A methionine on one helix of the target, a bacterial antibiotic biosynthesis monooxygenase, lay against four side chains of a 63-residue minibinder. Nearby were other nonpolar residues and a scattering of charges, and the binder met this surface with its first and third helices. All structures and outcomes described here were predicted by computation, and none was verified by experiment.

Target sequence: MTGKLNAQTGKRGELVEILLRASRVVAQLHGCRAYIVNEDAVDETCVWIFEIWDDKESHDASLKDERVKSLIAEAMPLISGAPGGAELRVVGGHGIN

Starting binder sequence: SPPSKAEIIELIDMVLEAKEMRREAERAGSAAGLRRAERRMAELKRELREKGLAKLHDILKFL

Folding the sequences together gives this model.
């Protein structure tokens, strides 16, 4: 799956730091294959997250983790507007082992 | 006033519970269970809007 978030003006660095902490938590959880945080090269407020999970159930279960919920709550005031994204099926590629 | 971290965590739990209600109804093939879960989710989305947290449901989907 991929997600797109916009930060409040001047807050992208703080949002990215929280998302990087989230990446380290989910790396310890069942079913997470990748959690990659990316800054948009043009839009200074935009962050993209590329995620690979074994299944939707594993992603949904990760949201029950106390650390994950705490990080989402910390991120909420830093996020501006509606998040976007897509649920995707991995077909193949390099770096996905 | 803006919602506290504890309030946001509680709302996350409520959304996850409603998603589980829906999954359980789908597994059971229960039309009545599905309608209950959908009503619950609609109630939660209204509450989120009232608290200025409308984006939370979509954030949980993509995070």
């Amino acid at each position: 799956m991929t997600g797109k978030l916009n930060a409040q003006t001047g807050k992208r660095g703080e949002l990215v730091e929280i998302l990087l902490r989230a990446s380290r938590v989910v790396a310890q959880l069942h079913g997470c294959r990748a959690y990659i945080v990316n800054e948009d090269a043009v839009d200074e407020t935009c962050v993209w997250i590329f995620e690979i999970w074994d299944d939707k159930e594993s992603h949904d279960a990760s949201l029950k983790d106390e650390r994950v919920k705490s990080l989402i709550a910390e991120a909420m005031p830093l996020i501006s507007g509606a998040p976007g994204g897509a649920e995707l099926r991995v077909v193949g590629g390099h770096g996905i082992n | 006033s803006p919602p506290s971290k504890a309030e946001i965590i509680e709302l996350i739990d409520m959304v996850l519970e409603a998603k589980e209600m829906r999954r359980e109804a789908e597994r059971a093939g229960s039309a009545a269970g599905l309608r209950r879960a959908e009503r619950r989710m609609a109630e939660l989305k209204r509450e989120l809007r009232e608290k200025g947290l409308a984006k939370l449901h979509d954030i949980l989907k993509f995070l």

Each trial was made on, and compared with, the baseline, meaning the best design up to that point.

## Trial 1: K61H

Lys61, on the binder's third helix, only grazed the target's Met1, His59 and Glu87. K61H was predicted to be tolerated, and the baseline stayed as it was. The histidine rested against target Glu87, a contact apparently too peripheral to matter.

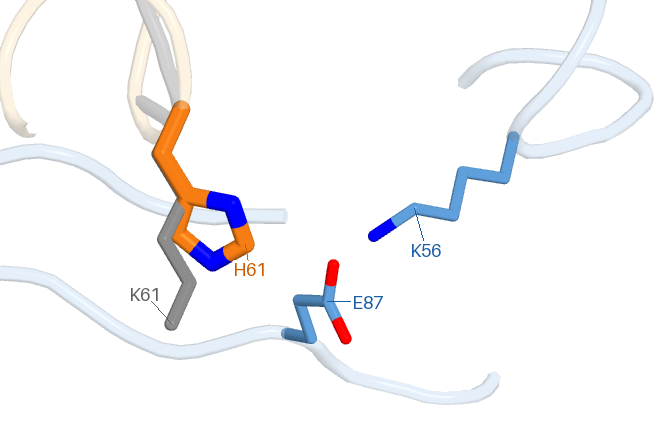
K61H near target Lys56 and Glu87, with the old side chain in gray, the new one in orange and target residues in blue. Each close-up shows one of several predicted models, with close polar atoms joined by dashes; a bond that most other predictions lack is treated as absent in the text.

## Trial 2: L16I

L16I altered a first-helix leucine that lay against the target's Leu63 and Lys64. Predicted affinity was about the same, so leucine stayed. Isoleucine reached both of those residues, suggesting that this spot was indifferent to where the side chain branched.

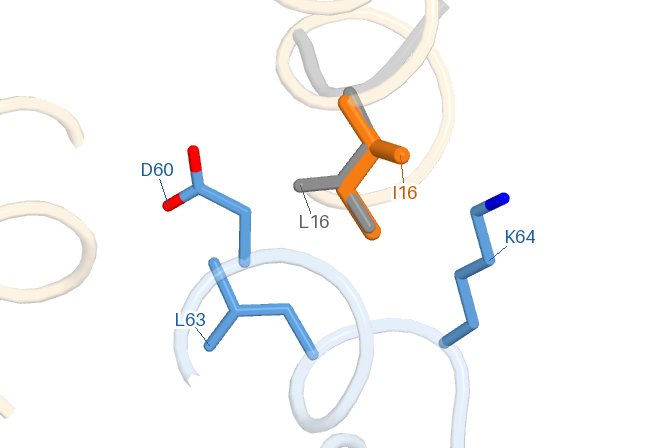
L16I with target Asp60, Leu63 and Lys64.

## Trial 3: I9L

The reverse swap, I9L, was made where the binder's first helix leaned on target Lys69. Predicted affinity was lower, and the edit was dropped. Leucine still touched Lys69 and added target Ala73, so the contacts did not explain the loss.

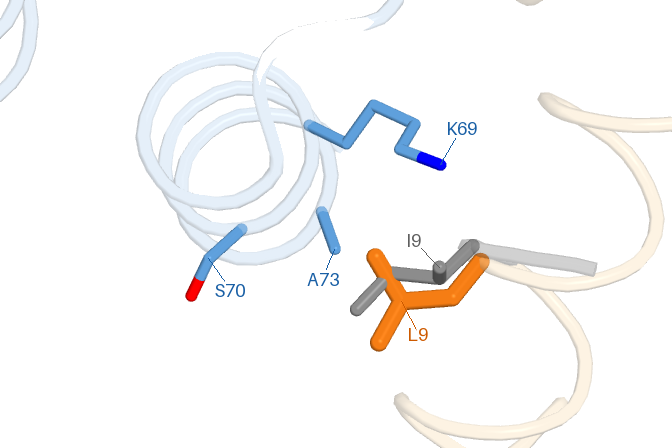
I9L beside target Lys69, Ser70 and Ala73.

## Trial 4: F62H

Phe62, at the end of the binder's third helix, covered the target's Met1, Gly84, Gly85 and Ala86. F62H was predicted to be damaging and was not kept. Histidine settled over target Pro83, Gly84 and Gly85. Its polar ring may have given up water there without gaining a hydrogen bond in return.

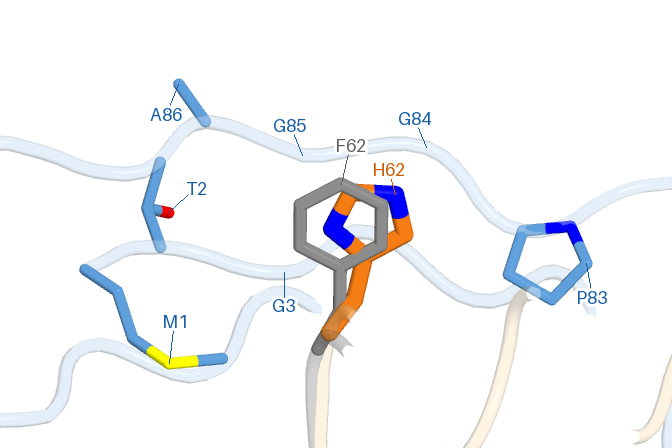
F62H among target Met1 to Gly3 and Pro83 to Ala86.

## Trial 5: K61T

K61T put a short polar residue in place of the binder lysine that skimmed target Met1, His59 and Glu87. With predicted affinity essentially unchanged, the baseline stood. Threonine only brushed Met1 and His59. Elsewhere, binder Lys55 gained a contact with target Pro83, while binder Leu60 lost one with target Ile72. Position 61 seemed to contribute little.

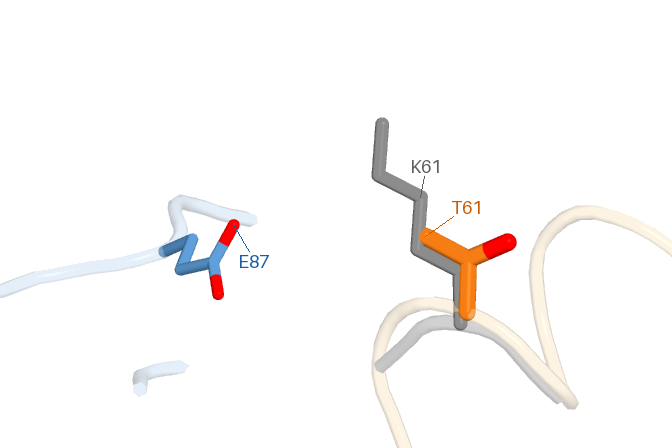
K61T with target Glu87.

## Trial 6: K5Y, I59D and K61S

Three binder edits came together. K5Y replaced a first-helix lysine that hydrogen-bonded to target Ser70, touched Ala73 and formed a salt bridge with Glu74. I59D replaced a third-helix isoleucine nestled against target Met76, Ile79 and Pro83, and K61S changed the loosely engaged Lys61.

The combination was predicted to destabilize the complex severely and was discarded. The binder could no longer be placed reliably on the target. Pressing a charged aspartate into a nonpolar patch was a plausible cause, as was losing the salt bridge, but no single edit could be blamed.

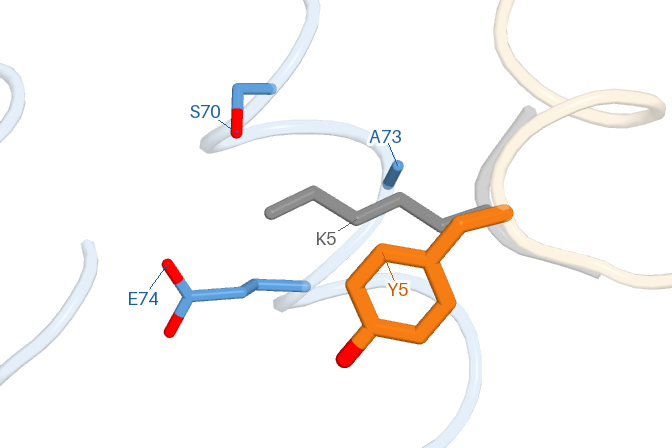
K5Y with target Ser70, Ala73 and Glu74.

## Trial 7: I59V

I59V trimmed one carbon from the binder isoleucine facing target Met76, Ile79 and Pro83. Predicted affinity was higher, and the variant became the baseline. Valine held on to Met76 and Pro83, though not Ile79 in this structure. A smaller side chain that was still branched and nonpolar may have let the helix sit more comfortably.

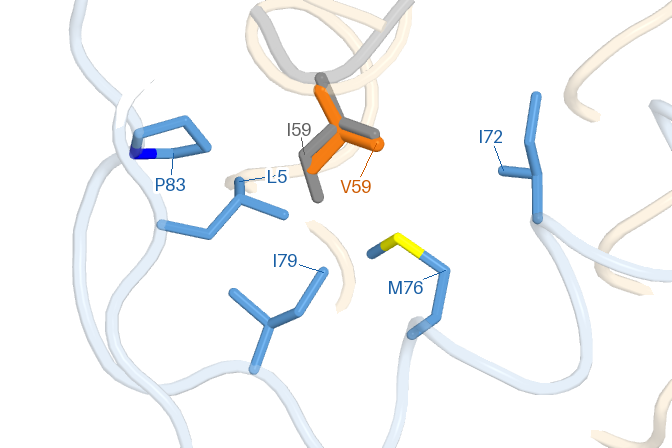
I59V with target Leu5, Ile72, Met76, Ile79 and Pro83.

## Trial 8: I8L

On the binder's first helix, Ile8 touched target Ala73 and Met76. I8L was predicted to be neutral and was not carried forward. Leucine kept both contacts, which suggested that either nonpolar shape could serve. Binder Lys55 also gained a hydrogen bond to the backbone of target Met76, and binder Leu63 reached target Leu5 and Leu19, without evident benefit.

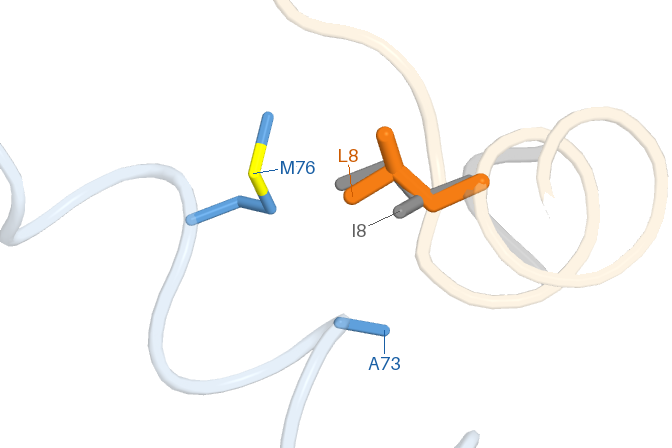
I8L against target Ala73 and Met76.

## Trial 9: L63R

The binder's C-terminal residue, Leu63, made a hydrogen bond from its backbone to target His59. L63R was predicted to destabilize the complex, so the baseline was retained.

Arginine found no lasting partner, and three nearby contacts vanished: binder Val59 with target Met76, binder Leu60 with target Ile72, and binder Phe62 with target Gly84. New contacts from the binder's Lys19, Lys55 and Lys61 did not compensate. A long, charged side chain probably suited this largely nonpolar area poorly and unsettled the end of the helix.

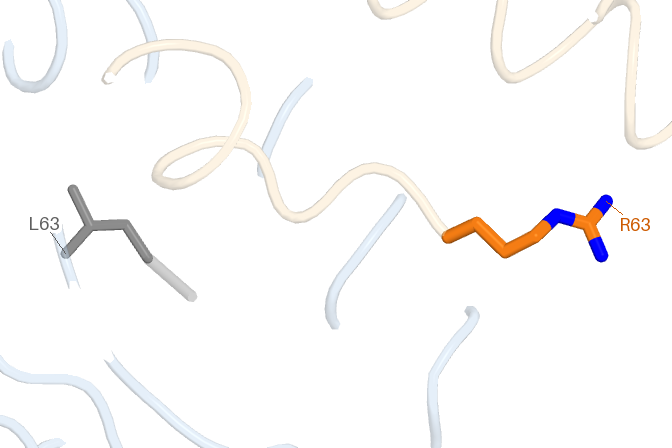
L63R, with the old binder laid onto the new pose and no target residue close enough to draw.

## Trial 10: L63V

L63V shortened the same binder leucine, whose backbone bonded to target His59. This edit was predicted to be advantageous and joined I59V in the baseline. Valine preserved the hydrogen bond and added a contact with target Ile72. A compact nonpolar group seemed to tuck in more easily than either leucine or arginine.

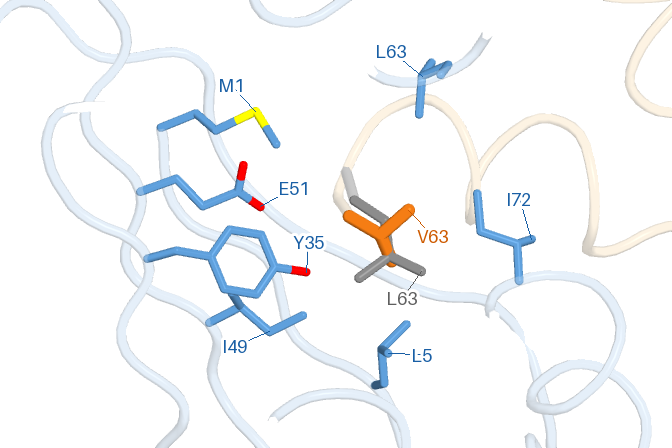
L63V among target Met1, Leu5, Tyr35, Ile49, Glu51, Leu63 and Ile72.

## Trial 11: L16N

L16N placed a polar amide where the binder's leucine met target Leu63 and Lys64. Predicted affinity hardly moved, and the baseline kept its leucine. Asparagine maintained both contacts and hydrogen-bonded to the backbone of target Leu63. The binder's Lys19 and Glu20 gained salt bridges to target Asp60 and Lys64, respectively, and its Lys5 touched target Ala73. The new polar bonds may only have repaid the cost of shedding water.

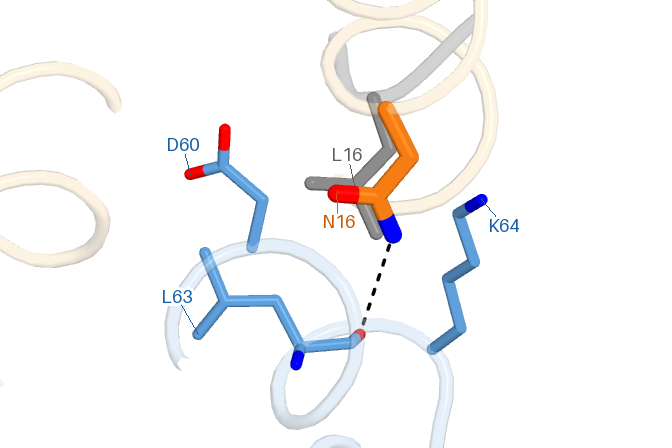
L16N with target Asp60, Leu63 and Lys64.

## Trial 12: F62A

F62A removed the ring of binder Phe62, which in this baseline lay across target Gly3, Pro83, Gly84 and Gly85. The edit was predicted to be tolerated, though it was not adopted. Alanine made only glancing contacts with the target. The ring evidently offered little net benefit, so histidine's earlier penalty more likely came from its polarity than from lost packing.

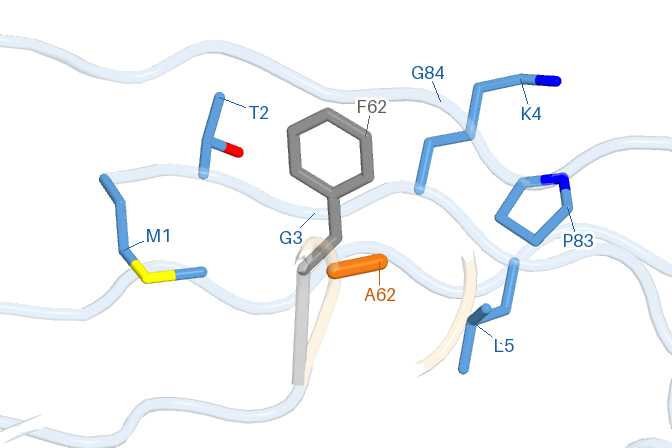
F62A near target Met1 to Leu5, Pro83 and Gly84.

## Trial 13: L16N, E20D and F62V

L16N again replaced the binder leucine beside target Leu63 and Lys64. With it came E20D, at a first-helix glutamate with no consistent target contact, and F62V, at the ring over target Gly3 and Pro83 to Gly85. Together they were predicted to stabilize the complex, and all three entered the baseline.

Binder Asn16 again bonded to the backbone of target Leu63, Asp20 formed a salt bridge with target Lys64, and Val62 touched target Gly3. The binder's Lys5, Lys19 and Leu60 also picked up target Ala73, Asp60 and Leu63, respectively. Since L16N alone had been neutral, the gain probably required at least one of the other edits, but neither was tested by itself.

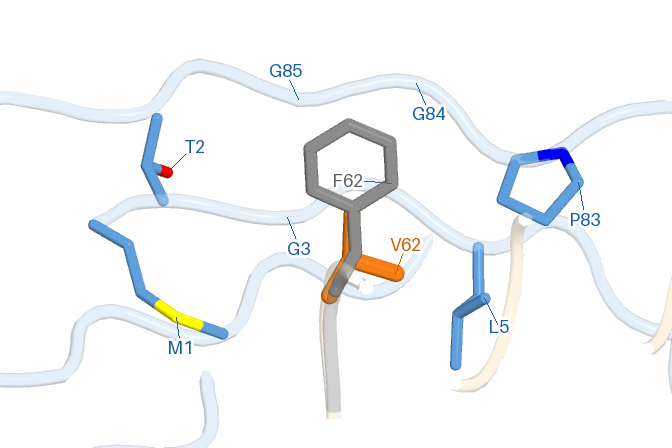
F62V with target Met1 to Gly3, Leu5 and Pro83 to Gly85.

## Trial 14: L44V

L44V changed a leucine on the binder's second helix that had no regular contact with the target. Predicted affinity was higher, and the edit was carried forward. Valine did not engage the target either, leaving the gain unexplained by contacts. One possibility was a change in how the binder's own helices fitted together.

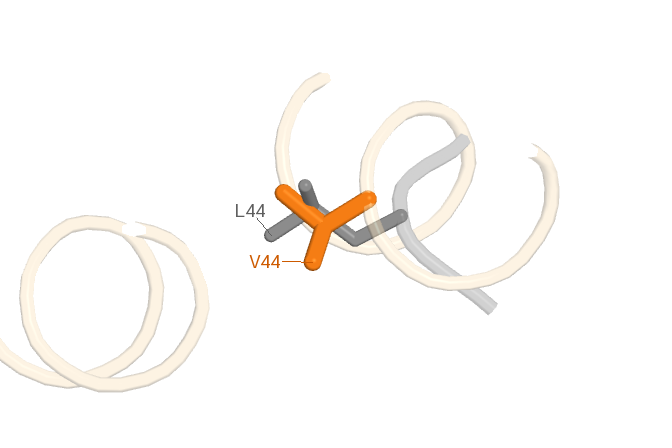
L44V, with no target residue near enough to be drawn.

## Trial 15: V62A

Binder Val62 rested on target Gly3, and V62A cut it back to a methyl group. The edit made no real difference to predicted affinity, so valine remained. Alanine only skirted the target, once more suggesting that close packing at this position was dispensable.

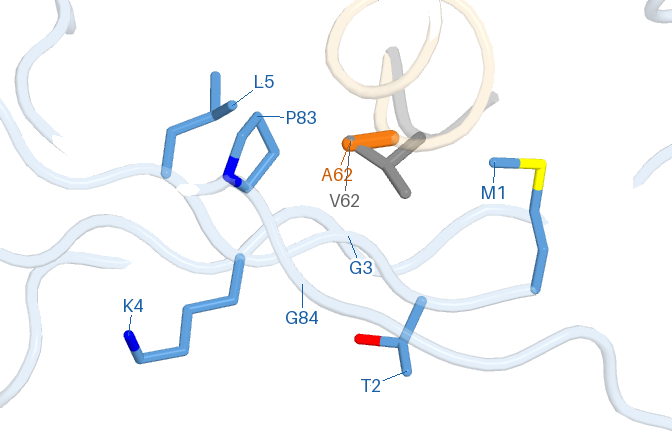
V62A near target Met1 to Leu5, Pro83 and Gly84.

## Trial 16: M14K

M14K introduced a positive charge at a position on the binder's first helix that lacked a stable target partner. It was predicted to be tolerated, and the baseline was left alone. Lysine likewise stayed out of the interface, which probably explained the lack of effect.

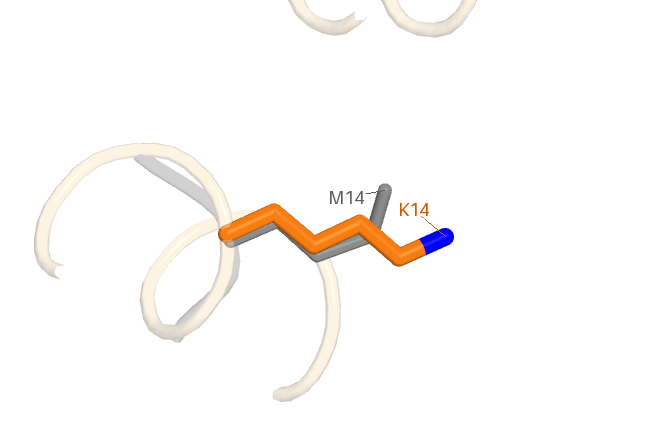
M14K, with no target residue within drawing distance.

## The best design and what the target favors

The best design came from trial 14 and carried L16N, E20D, L44V, I59V, F62V and L63V. Its predicted affinity was far higher than that of the start, and its interface was modelled with confidence.

Final binder sequence: SPPSKAEIIELIDMVNEAKDMRREAERAGSAAGLRRAERRMAEVKRELREKGLAKLHDVLKVV

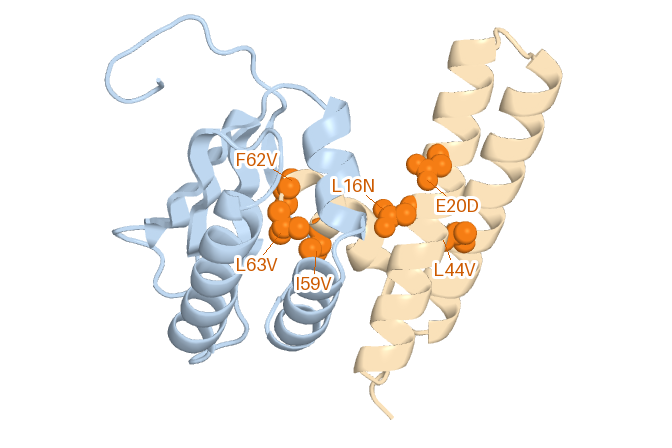
The whole final complex, with the target in pale blue, the binder in pale orange and side chains that differ from the start as orange spheres.

The predictions favored a nonpolar center, with the binder's Ile8, Lys55, Leu56 and Val59 surrounding target Met76, and its Ile12, Leu60 and Val63 meeting target Ile72. Compact valine was preferred over isoleucine at binder position 59 and over leucine at 63, where the backbone also bonded to target His59. At binder position 9, isoleucine did better than leucine.

Around that center, the favored design matched the target's charges. Binder Lys5 paired with target Glu74, Asp13 with target Lys69, Asp20 with target Lys64, and both Lys19 and Arg23 with target Asp60, although none of these pairs was tested in isolation. Binder positions 8, 14, 16 and 61 accepted the single edits tried, and position 62 did not need a large ring.

The predictions argued against histidine at binder position 62, arginine at 63, and the combination of K5Y, I59D and K61S. Where the binder's C-terminal end met the target, they favored small, nonpolar side chains.